A binder for this site has to cover greasy side chains while accommodating the charged groups and exposed backbone around them. The target is a Pseudomonas protein of the integrating conjugative element protein family, and the binder is a 73-residue helical miniprotein. All structures and binding effects here are computed, not measured.

Target sequence: MPVRTARMTPGTVQGRIINAPGLQPLFLVGDDETSRRWLQERGAVLKQMQAVGLVVNVATPERLAVVRSWLPDALVSPASGDELSQRLGLNHYPVLITPTAIEQ

Starting binder: DDEDDDEEFEEIFDEMAASFSDSGLLQALIAIARQAMKRAAGLSRKERRKILEKQKKKIQNWPLFLAELANQQ

Computed backbone of the complex, before any changes:
């Protein structure tokens, strides 16, 4: 840390259908208020599908600990989202990638 | 305390991290897998090995997906 994702900002994501059987469900979040609300609203669904997460904008270990506190059962790691942004055309977080969809 | 198992699992993850040294995504997924193994510390060696193999497969499915997307151009 710090971890930054130059290609992504907080915002809305239009859903789209994909076909990726067996893909580990993966969410991307920052340490912003939109990510906090999303994690707390989606927590049960994320837990049920065993999704793991990238914290794509986080400056310090203390801020990472804050993000972990919003959904403590979920496994997350700080990482740049720029590779995924480029490969998948993602410009905003929060976003969830599953075997069948990329959606908010 | 199964210190020998912990060393074996960490060696396996170290080898994976070396194999994927150029991918921040895969480094993060490996770090997540290490966390998953720590949460499994109370289970039998057989059950922890089974979880390890599941984590390895989950990590490997991501680069396969991304490679397939690149071929769709």
């Amino acid at each position: 840390m710090p971890v930054r994702t130059a290609r992504m900002t907080p915002g809305t994501v239009q859903g789209r259908i994909i076909n990726a059987p067996g893909l580990q469900p993966l969410f991307l979040v920052g340490d912003d208020e939109t990510s906090r609300r999303w994690l707390q609203e989606r927590g049960a669904v994320l837990k049920q599908m065993q999704a793991v997460g990238l914290v794509v904008n986080v400056a310090t270990p203390e801020r990472l600990a804050v993000v972990r506190s919003w959904l403590p059962d979920a496994l997350v790691s700080p990482a740049s989202g720029d590779e995924l942004s480029q490969r998948l055309g993602l410009n905003h977080y929060p976003v969830l990638i599953t075997p069948t969809a990329i959606e908010q | 305390d199964d210190e020998d198992d912990d060393e074996e699992f960490e060696e396996i993850f170290d080898e994976m991290a070396a194999s994927f040294s150029d991918s921040g995504l895969l480094q993060a997924l490996i770090a997540i897998a290490r966390q998953a193994m720590k949460r499994a510390a109370g289970l039998s060696r057989k059950e922890r090995r089974k979880i390890l193999e599941k984590q390895k497969k989950k990590i490997q499915n991501w680069p396969l997906f991304l490679a397939e997307l690149a071929n769709q151009q």

Each mutant carries substitutions in the binder and is compared with the parent sequence, the best design so far. It replaces that parent only if it is predicted to bind better.

## Mutant 1

Binder G24 grazes target A79 and E83, while I32, in helix 2, packs against target V52, L75, V76 and S77. What do G24D and I32V do?

Result: Computed binding is about the same. D24 stays peripheral, and V32 loses S77 but keeps the hydrophobic contacts, which may be enough.

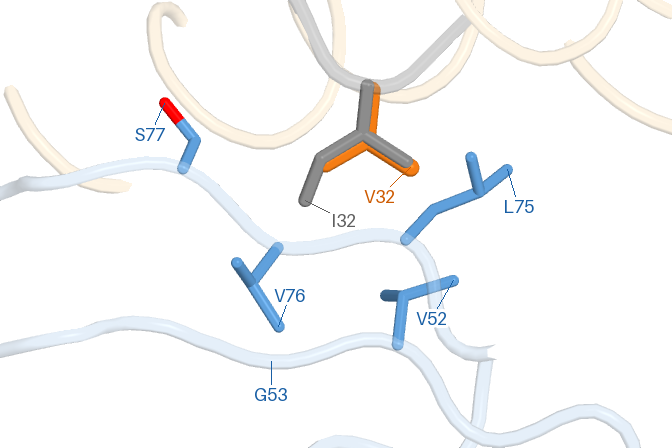
I32V beside target V52, L75, V76 and S77, with the old side chain gray, the new one orange and target residues blue. Each close-up shows one of several predicted models, with close polar atoms joined by dashes; the discussion ignores those that don't recur across predictions.

## Mutant 2

Binder A28 lies lightly against target L54 and S77 to A79, and K58 packs and hydrogen-bonds with target Q24. How do A28V and K58Q fare?

Result: Predicted binding hardly moves. V28 rests on A79, and Q58 still meets Q24, now bonding backbone to backbone. The lysine's charge seems dispensable.

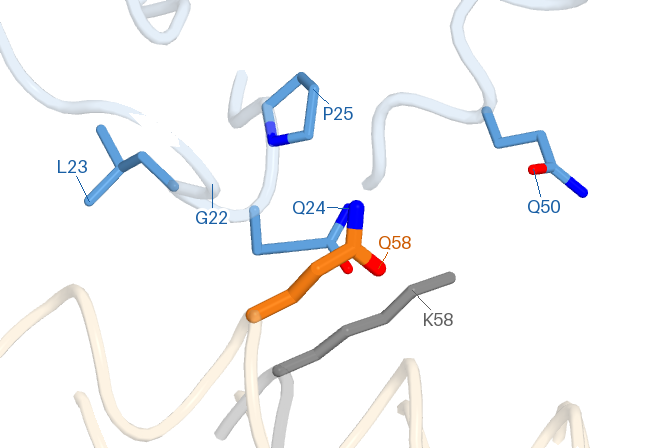
K58Q near target G22, L23 and Q24.

## Mutant 3

Binder A36 brushes target L75. L66, in helix 3, packs against target L84 and R87, and its backbone bonds to R87. What follows from A36I and L66H?

Result: The mutant is predicted to bind worse. I36 gains packing on L75, and H66 meets E83, L84 and R87 without the backbone bond. Polar histidine may cover this patch less well, though either substitution could be responsible.

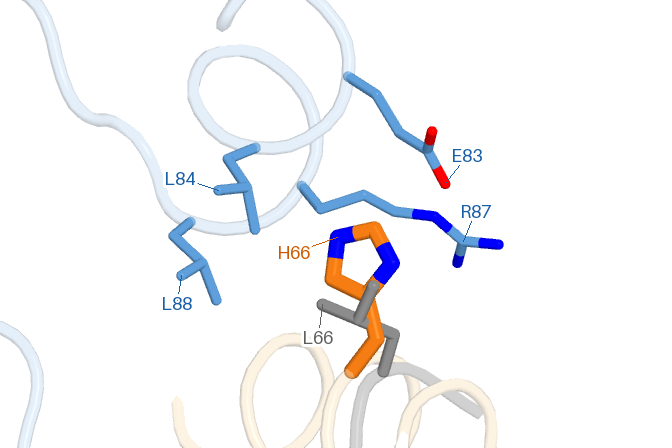
L66H among target E83, L84, R87 and L88.

## Mutant 4

Binder G24 is at the interface's edge, while R39 bonds to the backbone of target P72 and D73 and lies against L75. Do G24A and R39Q matter?

Result: Computed binding holds level. A24 makes only glancing contact, and Q39 gives up the bonds and scarcely reaches L75. Such exposed bonds may add little because water can replace them.

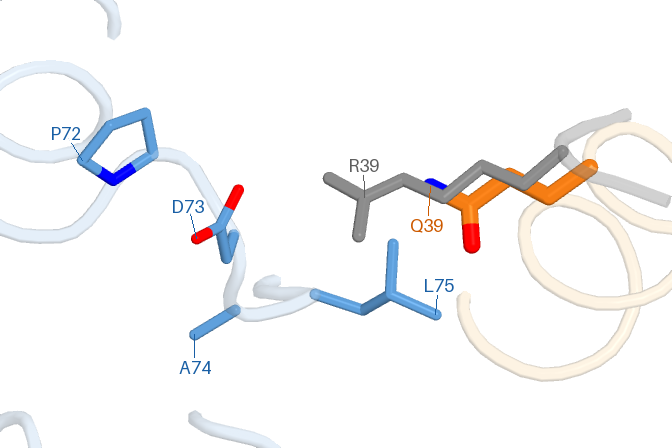
R39Q beside target P72, D73 and L75.

## Mutant 5

Binder K58 bonds to target Q24, and L66 sits against target L84 and R87. What happens with K58L and L66D?

Result: Computed binding goes down. L58 packs against Q24 without a hydrogen bond, and D66 forms a salt bridge with R87 but leaves L84. The charge pair probably cannot repay the lost hydrophobic cover, though L58 may contribute.

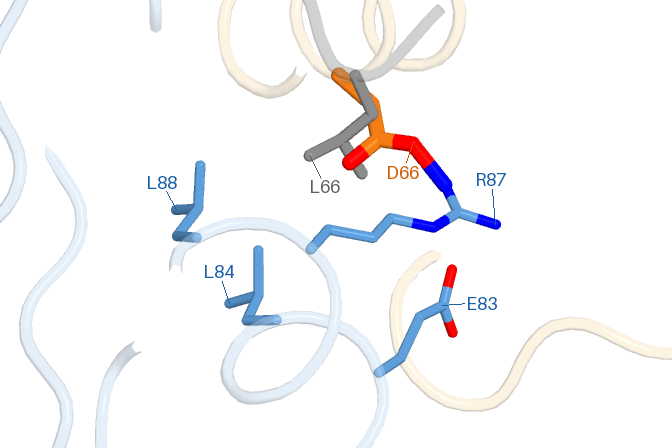
L66D facing target L84 and R87.

## Mutant 6

Binder S23, in a loop, hydrogen-bonds to target E83, and R39 reaches the backbone of target P72 and D73. What is the effect of S23V and R39K?

Result: There is no clear change in predicted binding. V23 loses contact, but binder S21 and D22 now bond to E83, perhaps compensating. K39 retains D73 and L75.

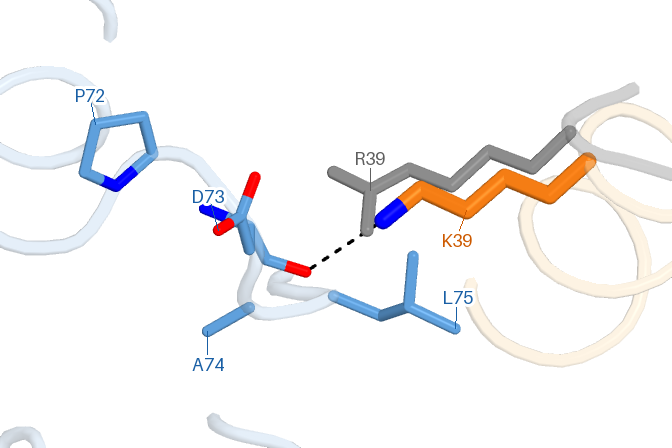
R39K next to target P72, D73 and L75.

## Mutant 7

In helix 2, binder L29 skims target L26 and V52, and I32 covers target V52 and L75 to S77. How does the site respond to L29I and I32F?

Result: The mutant is predicted to bind far worse. I29 has no stable contact, and F32 keeps the same partners, but binder Q35 and R39 lose bonds to the backbone of target V76 and P72. The bulky ring may displace the helix, or I29 may disturb its packing.

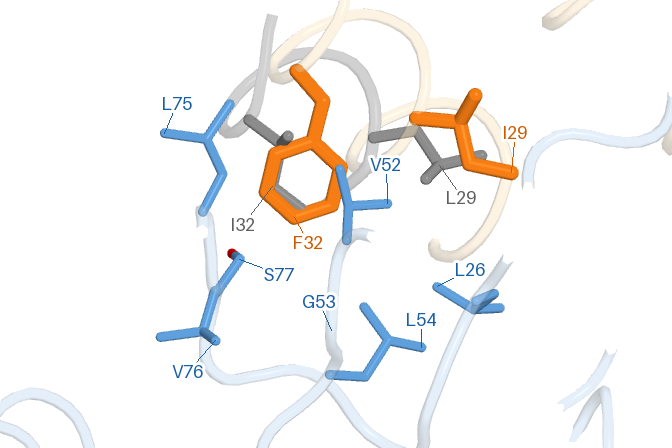
I32F and L29I near target L26, V52, L75, V76 and S77.

## Mutant 8

Binder G24 grazes target A79 and E83, and K58 bonds to target Q24. What comes of G24A with K58D?

Result: Computed binding goes up, and this mutant becomes the parent sequence. A24 remains peripheral, and D58 packs against Q24 without the hydrogen bond, so the contacts do not explain the gain. G24A brought no benefit alongside R39Q, which hints at D58, but neither is tested alone.

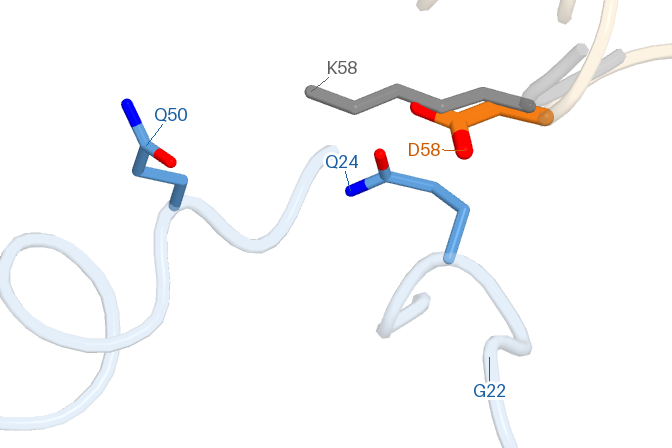
K58D near target G22, Q24 and Q50.

## Mutant 9

Binder I32 lies on the target's strands, and F65, in helix 3, spans target I18, A20, L23 and L88. What do I32V and F65V change?

Result: Predicted binding stays about even. V32 again loses S77, and V65 touches only L23. Binder L69 picks up I18, possibly making up for the missing ring.

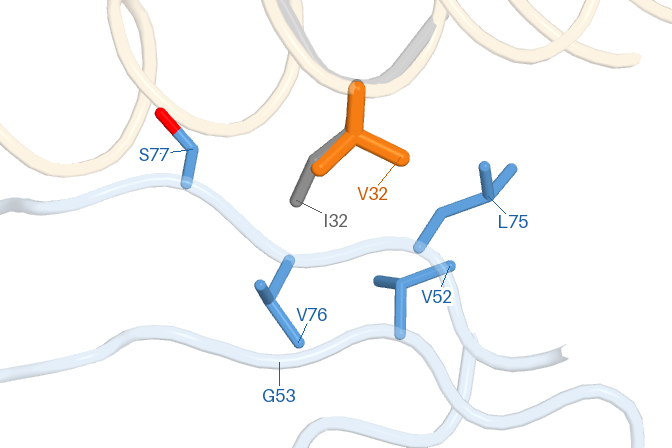
I32V against target V52, L75, V76 and S77.

## Mutant 10

Binder A28 lightly meets target L54, S77 and A79, while F65 covers target I18, A20, L23 and L88. Where do A28G and F65K lead?

Result: This mutant is predicted to bind better and becomes the parent sequence. K65 lays its hydrocarbon stem on A20 and L23 and bonds to the P21 backbone. Binder L66, L69 and A70 gain packing on target E83, I18 and R87, respectively. G28 touches little, though its small size might let the helix settle. Either substitution could supply the gain.

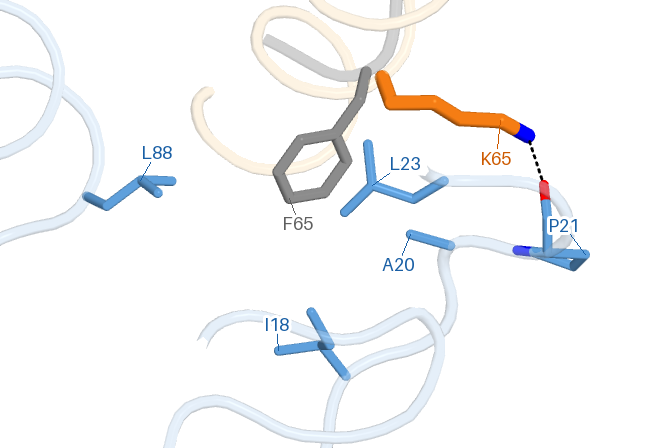
F65K among target I18, A20, P21, L23 and L88.

## Mutant 11

Binder S21 has no stable target contact, and K65 meets target A20, P21 and L23. What happens with S21R and K65F?

Result: Computed binding is essentially unchanged. R21 stays free, and F65 regains I18 and L88 as its neighbors give up their added packing. Lysine alone therefore seems unlikely to explain the previous gain.

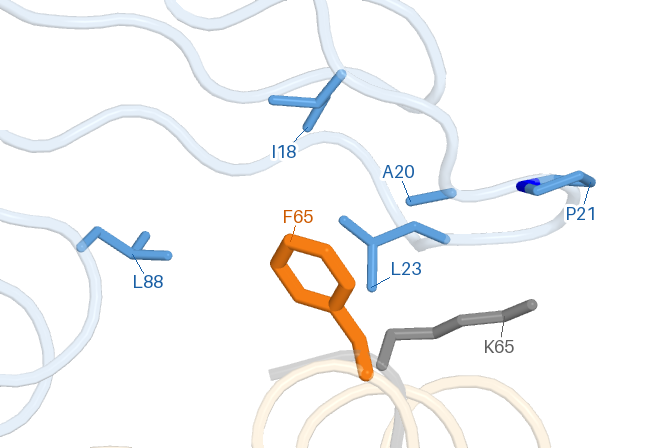
K65F among target I18, A20, P21, L23 and L88.

## Mutant 12

Binder E15, in helix 1, is off the interface, and A31 just reaches target S77. Do E15R and A31E make a difference?

Result: The prediction is much the same. R15 finds no partner and E31 only brushes S77, so both charges probably remain in water.

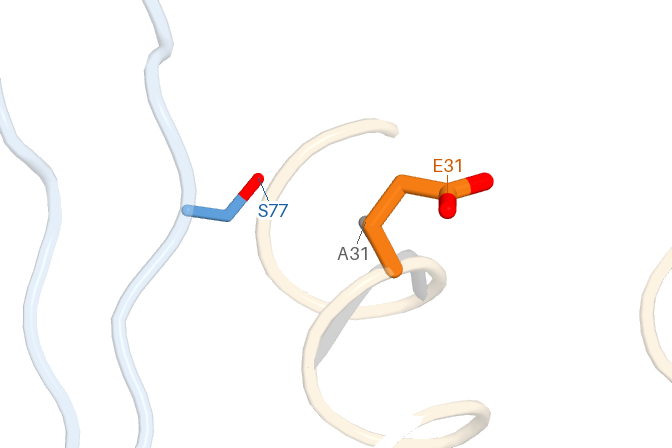
A31E beside target S77.

## Mutant 13

Binder S19 makes no lasting contact, while L66 now packs against target E83, L84, R87 and L88. How do S19E and L66N fare?

Result: Computed binding goes down sharply. E19 stays unengaged, N66 keeps only R87, and binder K54 and D58 lose contacts with target Q24. A short polar amide probably leaves the target's leucines poorly covered.

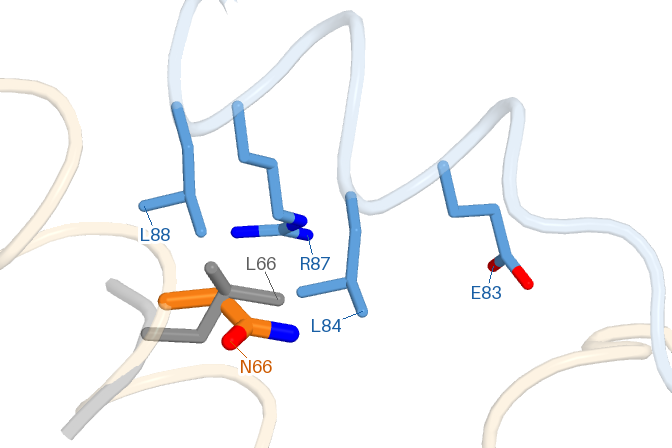
L66N beside target E83, L84, R87 and L88.

## Mutant 14

Binder W62 packs against target L23, L26, L84 and I97 and bonds to the Q24 backbone. L69 covers target I18, A20 and L88. What do W62N and L69Y do?

Result: The mutant is predicted to bind much worse. N62 hardly reaches L23, and Y69 has no stable contact. Emptying the tryptophan's hydrophobic pocket is a likely cause, but the two losses cannot be separated.

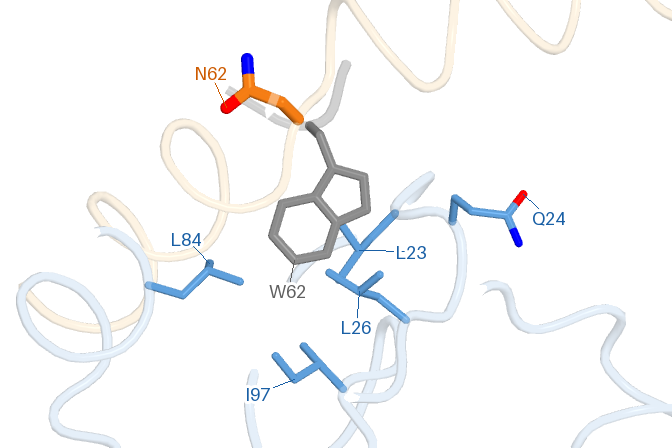
W62N at target L23, Q24, L26, L84 and I97.

## Mutant 15

Neither binder E11, in helix 1, nor P63, in helix 3, holds a target contact. What follows from E11R and P63A?

Result: Computed binding stays level. Neither new residue engages the target. Binder L66 loses packing on target L84 and L88 at no apparent cost, so those contacts alone may not explain its role.

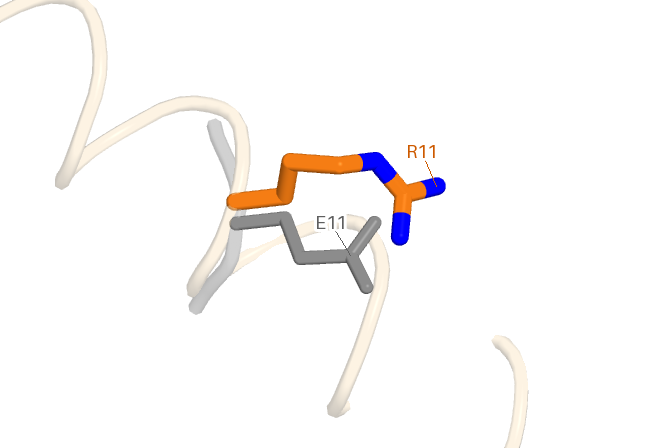
E11R, with no target residue close enough to be drawn.

## Mutant 16

Binder L66 lies against target E83, L84, R87 and L88, while N71 has no regular partner. What is the effect of L66N with N71R?

Result: Computed binding drops steeply. R71 makes no stable contact, N66 keeps only R87, and binder W62 loses target I97 and its bond to Q24. L66N now appears in two large losses with different companions, making it the probable cause. Leucine may help seat the whole helix.

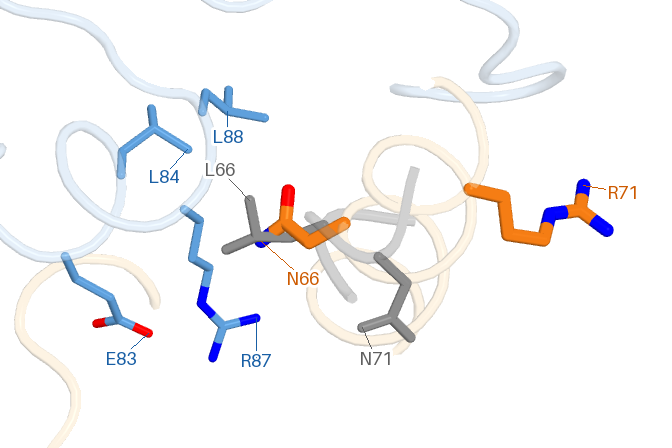
L66N and N71R, with target E83, L84, R87 and L88.

## Mutant 17

Binder D6 is away from the interface, and K65 meets target A20, P21 and L23. What comes of D6A and K65F?

Result: Predicted binding is about the same. A6 makes no contact, and F65 packs against A20, L23 and L88. Ring and lysine again appear interchangeable, and the parent sequence stays.

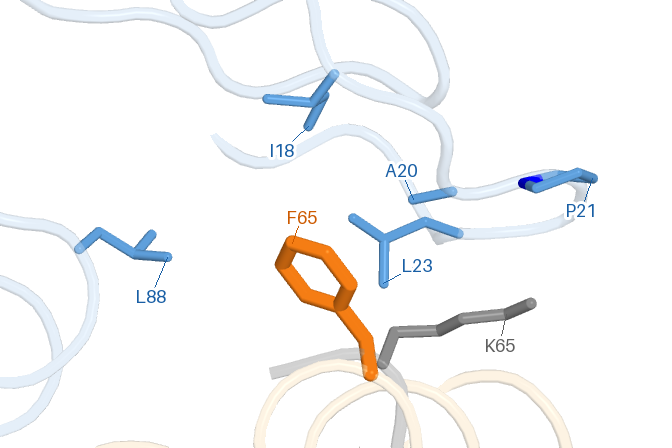
K65F near target I18, A20, P21, L23 and L88.

## What the target wants

The best design is mutant 10, which carries G24A, A28G, K58D and F65K and is predicted to bind better than the start.

Final binder: DDEDDDEEFEEIFDEMAASFSDSALLQGLIAIARQAMKRAAGLSRKERRKILEKQKKDIQNWPLKLAELANQQ

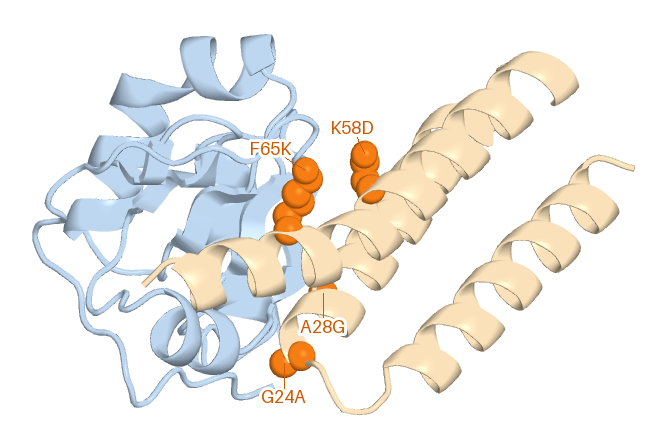
The final complex, with the target pale blue, the binder pale orange and side chains that differ from the start as orange spheres.

The predictions favor a hydrophobic center: binder W62 against target L23, L26, L84 and I97, with L66 and L69 extending the cover over L84, L88 and I18. The case for L66 is strongest, since every mutant with histidine, aspartate or asparagine there is predicted to bind worse, even with a salt bridge to target R87. W62 and L69 are tested only together. On target V52 and L75, binder position 32 suits a compact branched side chain, isoleucine or valine.

The rim is more forgiving. Binder position 65 accepts lysine, phenylalanine or valine, and the hydrogen bonds of S23, R39 and K58 appear expendable. A24 with D58, and G28 with K65, are favored as pairs, while the substitutions tried in helix 1 bring no predicted gain. The predictions argue against polar residues at 66, W62N combined with L69Y, and I32F combined with L29I.